User: The target is a bacterial polyketide cyclase, and the binder is a 64-residue minibinder.

Target sequence: MELGFTVAVHAAKEKIWEYYSDIQKWYLWEKDLKSISLDKGFKTGSKGVMELDGMPPVHYVLSFVKENYGFCDKTETPFGNLYFNHEIIEAADKKVSVKHSVRLETDTMNAEKLSFLRQVFSNVPEAVLLLKRQAEL

Starting binder: MDKEVDKFVDEMLELIEKKKNKDSDFLKEFLEDFKKQYKKYGNDPSFFSFSMDSVKRFIERVLE

Predicted structure:
């Protein structure tokens, strides 16, 4: 099950990529971020920890990284694996959009897991808004 | 079900227009994307009811 959100961003894909690939810039678009680390460069397979306000430490893995196109971070939870996907979409006319999405990977979907996925996703629209504001400066 | 989502979207658009601010265009894009995704997955009542509540709270906070 996946929930996502796409909006136009009036900025070059390379500028948006800076806000993804420099994890210290995540403070500018992840509102509740308290701390973040990554053990290797911003590449597929790198592992890190982030702390969000009111949450225990979150261990994540960059499951996919493609420069100027997007990345995905993966977190394991008791309900299944969460995949946080971030896409930079450039149209033929150079118009750019950004899509943030959350996918819950589980063998069985139920009401409790759907509620969990929605609670996780509830933070995504604000992250996209803040990213858009930063990129369009 | 489609009628409930259409009513919700109309109510949120009305709120956005009444409380207009610098982020109103963003919120309209957000709401249109929500409507498209709902039409794709909207046969699941659990999905529908939870998503609308989160959407409403976000819109209200941005319009604050």
């Amino acid at each position: 099950m996946e929930l996502g959100f796409t909006v136009a961003v009036h900025a070059a894909k390379e500028k948006i990529w800076e806000y993804y690939s420099d994890i210290q810039k995540w403070y500018l678009w992840e509102k509740d971020l308290k701390s973040i680390s990554l053990d290797k460069g911003f590449k597929t397979g790198s592992k890190g920890v982030m702390e969000l306000d009111g949450m225990p430490p979150v261990h994540y893995v960059l499951s996919f990284v493609k420069e100027n196109y997007g990345f995905c971070d993966k977190t394991e939870t008791p309900f299944g694996n969460l995949y946080f996907n971030h896409e930079i979409i450039e149209a033929a006319d150079k118009k750019v959009s950004v899509k943030h999405s959350v996918r819950l990977e589980t063998d069985t979907m139920n009401a409790e897991k759907l509620s969990f996925l929605r609670q996780v996703f509830s933070n995504v629209p604000e992250a996209v808004l803040l990213l858009k504001r930063q990129a369009e400066l | 079900m489609d009628k409930e989502v259409d009513k919700f979207v109309d109510e949120m658009l009305e709120l956005i227009e009444k409380k207009k601010n610098k982020d109103s265009d963003f919120l309209k894009e957000f709401l249109e994307d929500f409507k498209k995704q709902y039409k794709k997955y909207g046969n699941d009542p659990s999905f529908f009811s939870f998503s609308m509540d989160s959407v409403k709270r976000f819109i209200e906070r941005v319009l604050e």

Where does the binder sit?

Advisor: The site spans a target strand carrying Leu3, Phe5 and Val7 and a helical stretch from Ala111 to Arg133. Much of it is hydrophobic, with charges at Arg118, Glu126, Lys132 and Arg133. The binder meets it with its second and third helices and neighbouring loops. All structures and outcomes here are computed predictions, not measurements.

User: What does S46L/F48L do in the first round?

Advisor: Predicted binding is stronger, and both changes carry forward. In the loop after the binder's second helix, Ser46 made a backbone hydrogen bond to the target's Arg118, which Phe48 only grazed. Neither leucine holds a steady contact, but the binder's Phe47 now rests against the target's Leu114. The loop may settle better, though neither change can be credited alone.

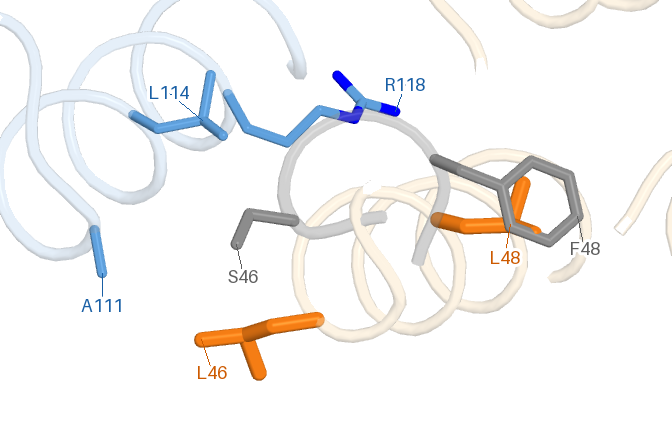
S46L/F48L, with old side chains in gray, new ones in orange, and target residues Ala111, Leu114 and Arg118 in blue. Dashes in these pictures mark polar contacts in a single prediction; the text goes by what most predictions agree on, which may be fewer bonds.

User: What about adding E29Q/F50L?

Advisor: This gives much stronger predicted binding and becomes the best design so far. On the second helix, Gln29 lies against the target's Val7 and hydrogen bonds to its Ala8 backbone, just as Glu29 did. In the loop, Leu50 takes over Phe50's contact with the target's Arg118. The unchanged contacts don't explain the gain, although a neutral amide may be easier to bury beside the strand than a charged carboxylate.

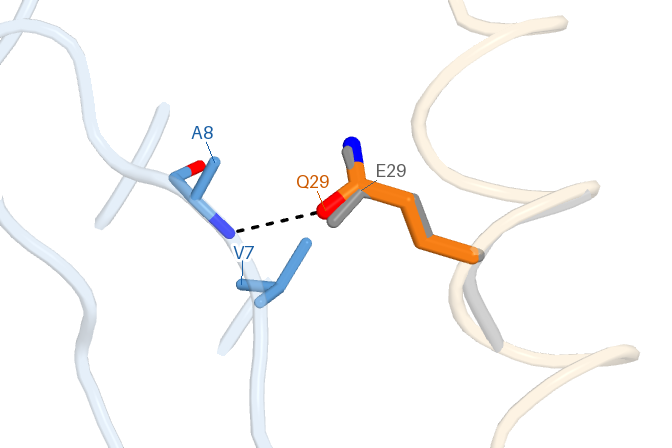
E29Q beside the target's Val7 and Ala8.

User: How does K19A/K20G/D33N fare?

Advisor: Predicted binding is much weaker, so the changes are dropped. The binder's Lys19 and Lys20, around the end of the first helix, had no lasting target contact, while Asp33 on the second helix lay against the target's Phe5. The variant cannot be placed reliably, so its contacts are unknown.

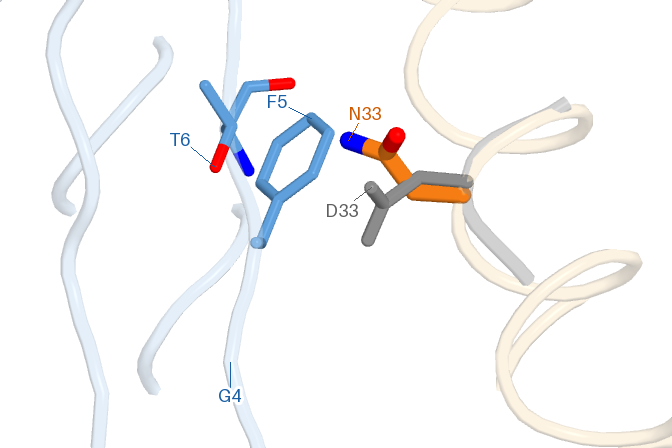
D33N near the target's Gly4, Phe5 and Thr6, with the variant overlaid on the earlier pose.

User: And F47L/S49P/R61K?

Advisor: Binding is predicted to be stronger, making this the best design so far. In the loop, Ser49 had no steady partner, whereas Pro49 nestles against the target's Leu3 and Phe121. Phe47 leaned on the target's Leu114 and Arg118, but Leu47 only brushes its Met1 and Leu114. On the third helix, Lys61 keeps Arg61's salt bridge to the target's Glu126 and stays near the like charge of its Lys31.

The binder also shifts. Its Asp23 reaches the target's Leu129, its Asp25 pairs with the target's Lys132, and its Pro45 backbone hydrogen bonds to the target's Arg118. Meanwhile, its Gln37 loses a hydrogen bond to the target's Gly4 backbone, and its Leu50 leaves Arg118. Proline may both stiffen the loop and cover a hydrophobic patch, but its effect is not isolated.

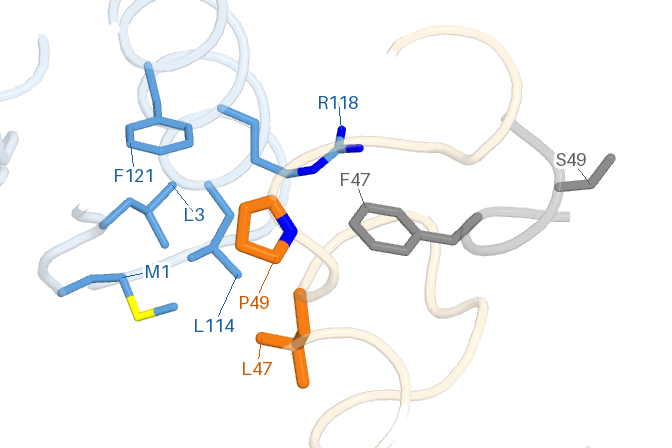
F47L/S49P near the target's Met1, Leu3, Leu114, Arg118 and Phe121, with the old binder overlaid on the new pose.

User: What happens with S24G/D33N?

Advisor: The pair makes predicted binding much weaker and is not kept. Both positions are on the second helix. Neither Ser24 nor Gly24 holds onto the target, and Asn33 touches the target's Phe5 as Asp33 did, so these contacts leave the loss unexplained. Glycine could loosen the helix, or the lost negative charge could matter.

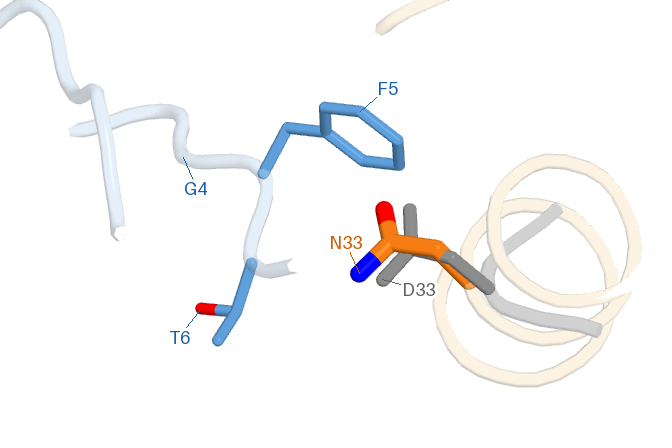
D33N beside the target's Gly4, Phe5 and Thr6.

User: What does L15K/D33N/Q37H give?

Advisor: Much weaker predicted binding than the best design so far, with no dependable pose. Of the replaced binder residues, only Asp33 had a steady contact, with the target's Phe5. Lysine in place of Leu15 might disturb the first helix's packing within the binder, but that is conjecture.

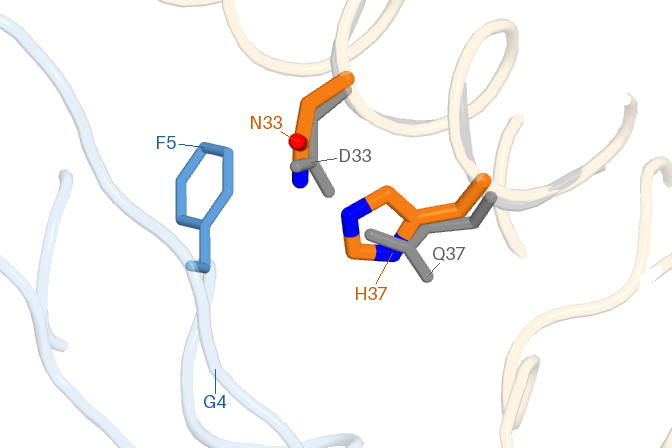
D33N/Q37H near the target's Gly4 and Phe5, with the variant set on the earlier pose.

User: How about K19A/D33N?

Advisor: Again predicted binding is much weaker, and the binder's placement is uncertain. Its Lys19 had no target partner to lose, while Asp33 sat against the target's Phe5. The recurrence of D33N casts suspicion on it, although it has always had a companion change.

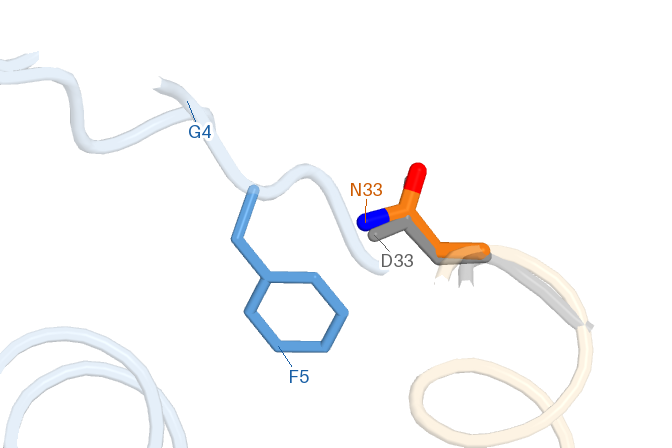
D33N by the target's Gly4 and Phe5, with the variant superimposed on the earlier pose.

User: What comes of P45S/P49I?

Advisor: Replacing these loop prolines leaves predicted binding much weaker. Ser45 lacks Pro45's backbone hydrogen bond to the target's Arg118, and Ile49 lacks Pro49's contacts with its Leu3 and Phe121. The binder also loses contacts from Asp23, Asp25 and Leu50, while its Asp33 and Gln37 gain hydrogen bonds to the target strand's backbone. Since isoleucine is hydrophobic too, the loop's shape probably matters as well as its greasiness.

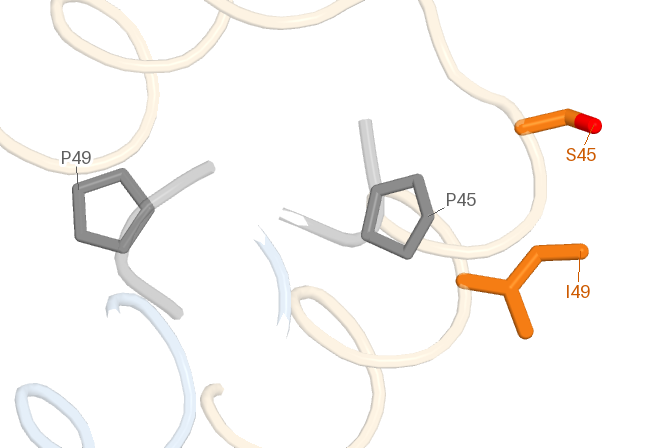
P45S/P49I, with the old binder overlaid on the new pose and no target residue near enough to draw.

User: And F26L/Q29Y?

Advisor: Predicted binding becomes much weaker, and no reliable pose emerges. Phe26, on the binder's second helix, bridged the target's strand at Phe5 and Val7 and its helix at Val128, Leu129 and Lys132. Leucine may be too small to span that space, and Tyr29 may fit poorly where Gln29 bonded to the target's Ala8 backbone.

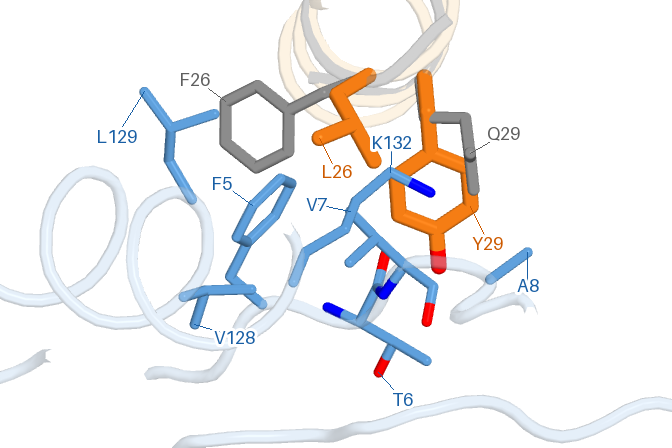
F26L/Q29Y on the earlier pose, among target residues including Phe5, Val7, Ala8 and Leu129.

User: How does D33N/Q37H/I59V compare?

Advisor: It is predicted to bind much more weakly than the best design so far. The binder's Gln37 and third-helix Ile59 had no steady target contacts, and Asp33 touched the target's Phe5. Without a trustworthy pose, an interface effect cannot be separated from an effect on the binder's fold.

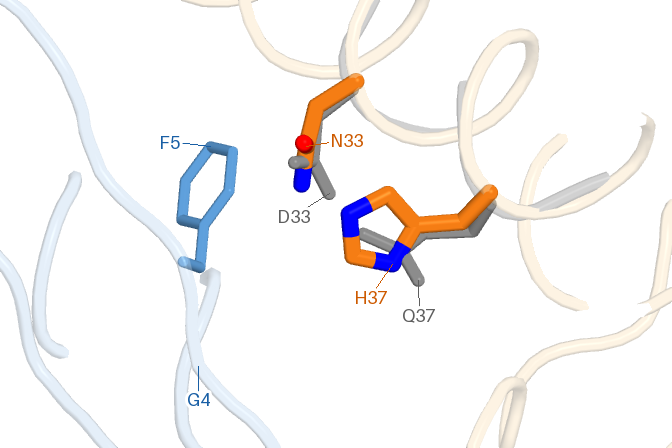
D33N/Q37H beside the target's Gly4 and Phe5, with the variant overlaid on the earlier pose.

User: What about P45M/F58W?

Advisor: Predicted binding is much weaker, and the new contacts cannot be assigned. The binder's Pro45 bonded through its backbone to the target's Arg118, and Phe58 on the third helix covered the target's Pro125 and Glu126. Methionine may relax the loop, or tryptophan may crowd the target helix.

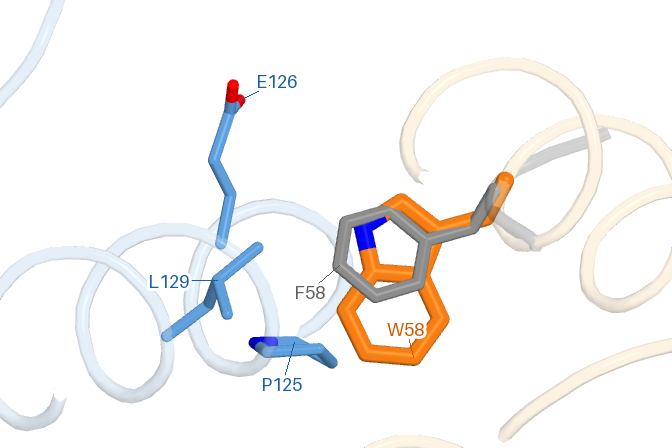
F58W on the earlier pose, near the target's Pro125, Glu126 and Leu129.

User: What is the effect of D23Y/F30M?

Advisor: The result is much weaker predicted binding, with no settled placement. The binder's loop residue Asp23 touched the target's Leu129 and formed a salt bridge with its Arg133, which neutral tyrosine cannot do. Phe30, on the second helix, lay against the target's Phe5 and Pro125, where flexible methionine may replace a flat ring poorly.

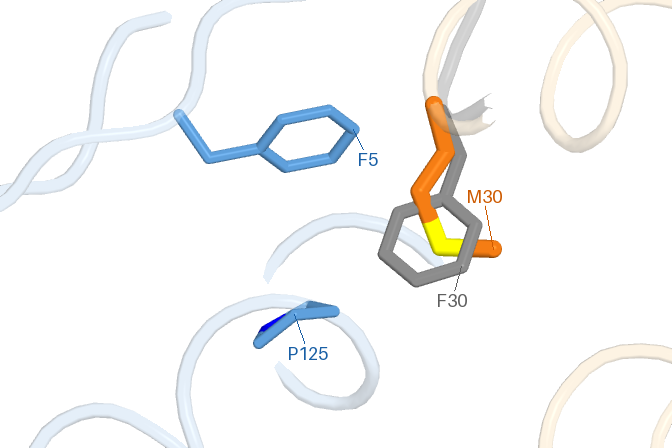
F30M on the earlier pose, beside the target's Phe5 and Pro125.

User: And F26I/K61R?

Advisor: Binding is predicted to be much weaker, and the pose is unreliable. In earlier designs, the binder's Arg61 made the same salt bridge to the target's Glu126 as Lys61. That makes F26I the likelier cause, since branched isoleucine lacks phenylalanine's reach and suits a helix less well.

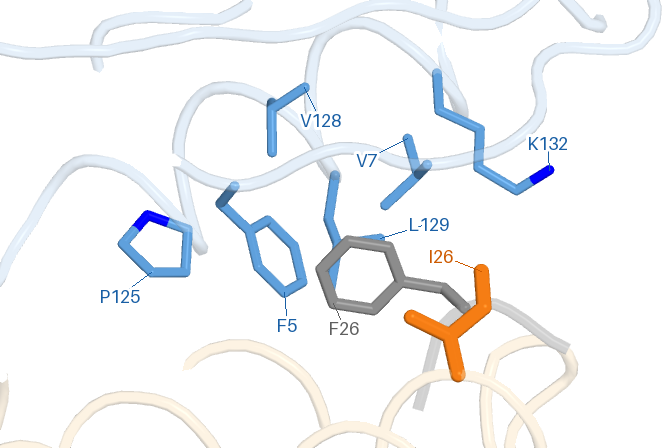
F26I among the target's Phe5, Val7, Pro125, Val128, Leu129 and Lys132.

User: How does Q29W/V62Y turn out?

Advisor: Predicted binding comes out much weaker. The binder's Gln29 fitted against the target's Val7 and Ala8, and its third-helix Val62 against the target's Leu129. Large aromatic rings may overfill these spots, though there is no dependable structure to check.

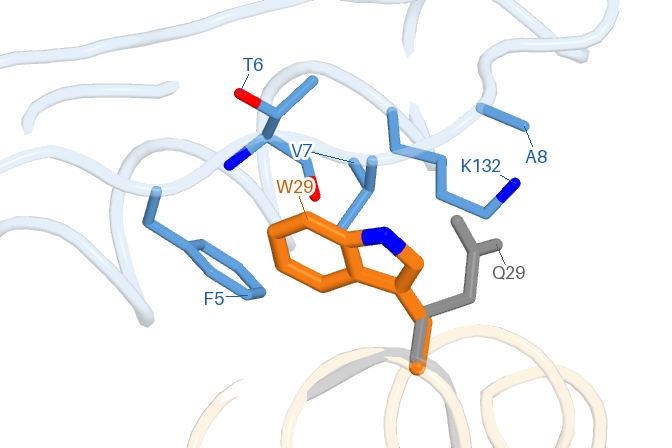
Q29W on the earlier pose, near the target's Phe5, Thr6, Val7, Ala8 and Lys132.

User: What does L48F/S51A do?

Advisor: These loop changes make predicted binding much weaker. In the best design so far, Leu48 makes a backbone hydrogen bond to the target's Arg118, but Phe48 has no steady contact. Ser51 grazed that arginine, whereas Ala51 grazes the target's Leu3.

The binder shifts, losing Asp25's salt bridge to the target's Lys132, Phe26's contact with its Val128, and Gln29's bond to its Ala8. New hydrogen bonds from the binder's Asp33 and Gln37 to the target strand apparently don't compensate.

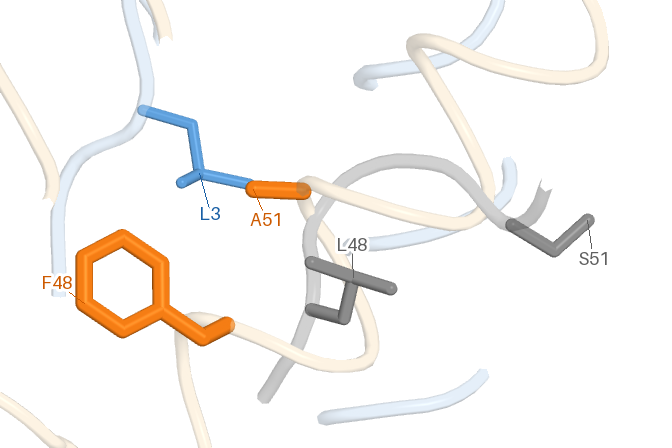
L48F/S51A near the target's Leu3.

User: And F26N/F30W?

Advisor: Predicted binding is much weaker, and the binder cannot be placed with confidence. Its Phe26 and Phe30 both linked the target's Phe5 to the target helix. Small, polar asparagine probably covers that hydrophobic surface poorly, and tryptophan may be too bulky beside the target's Pro125.

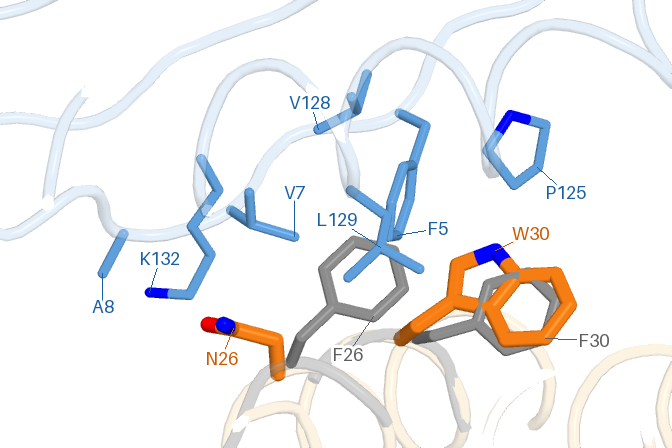
F26N/F30W on the earlier pose, among target residues including Phe5, Val7, Pro125 and Leu129.

User: Which design is best overall?

Advisor: The one from round four, carrying E29Q/S46L/F47L/F48L/S49P/F50L/R61K. Its predicted binding is much stronger than the starting binder's, and its interface is modelled with confidence.

Final binder: MDKEVDKFVDEMLELIEKKKNKDSDFLKQFLEDFKKQYKKYGNDPLLLPLSMDSVKRFIEKVLE

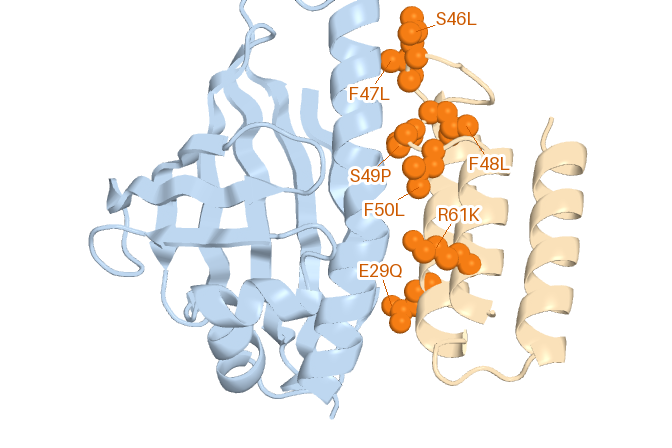
The whole final complex, with the target pale blue, the binder pale orange, and side chains that differ from the start as orange spheres.

User: What does this target want from a binder?

Advisor: The predictions favor an aromatic centre, with the binder's Phe26 and Phe30 bridging the target's strand and helix, and its Phe58 and Val62 covering the target's Pro125 and Leu129. Around that centre, they favor neutral Gln29 against the target's Ala8 backbone, and Asp23, Asp25 and Lys61 paired with the target's Arg133, Lys132 and Glu126, respectively.

In the binder's loop, they favor prolines and leucines. Pro49 and Leu50 meet the target's Phe121, Leu46 meets its Ala111, and the backbones of Pro45 and Leu48 bond to its Arg118.

They disfavor variants that shrink the binder's Phe26, replace Phe30 or the loop prolines, put bulkier rings at positions 29, 58 or 62, or remove the charge of Asp23 or Asp33. Every round combines changes, so each single-position preference remains an inference.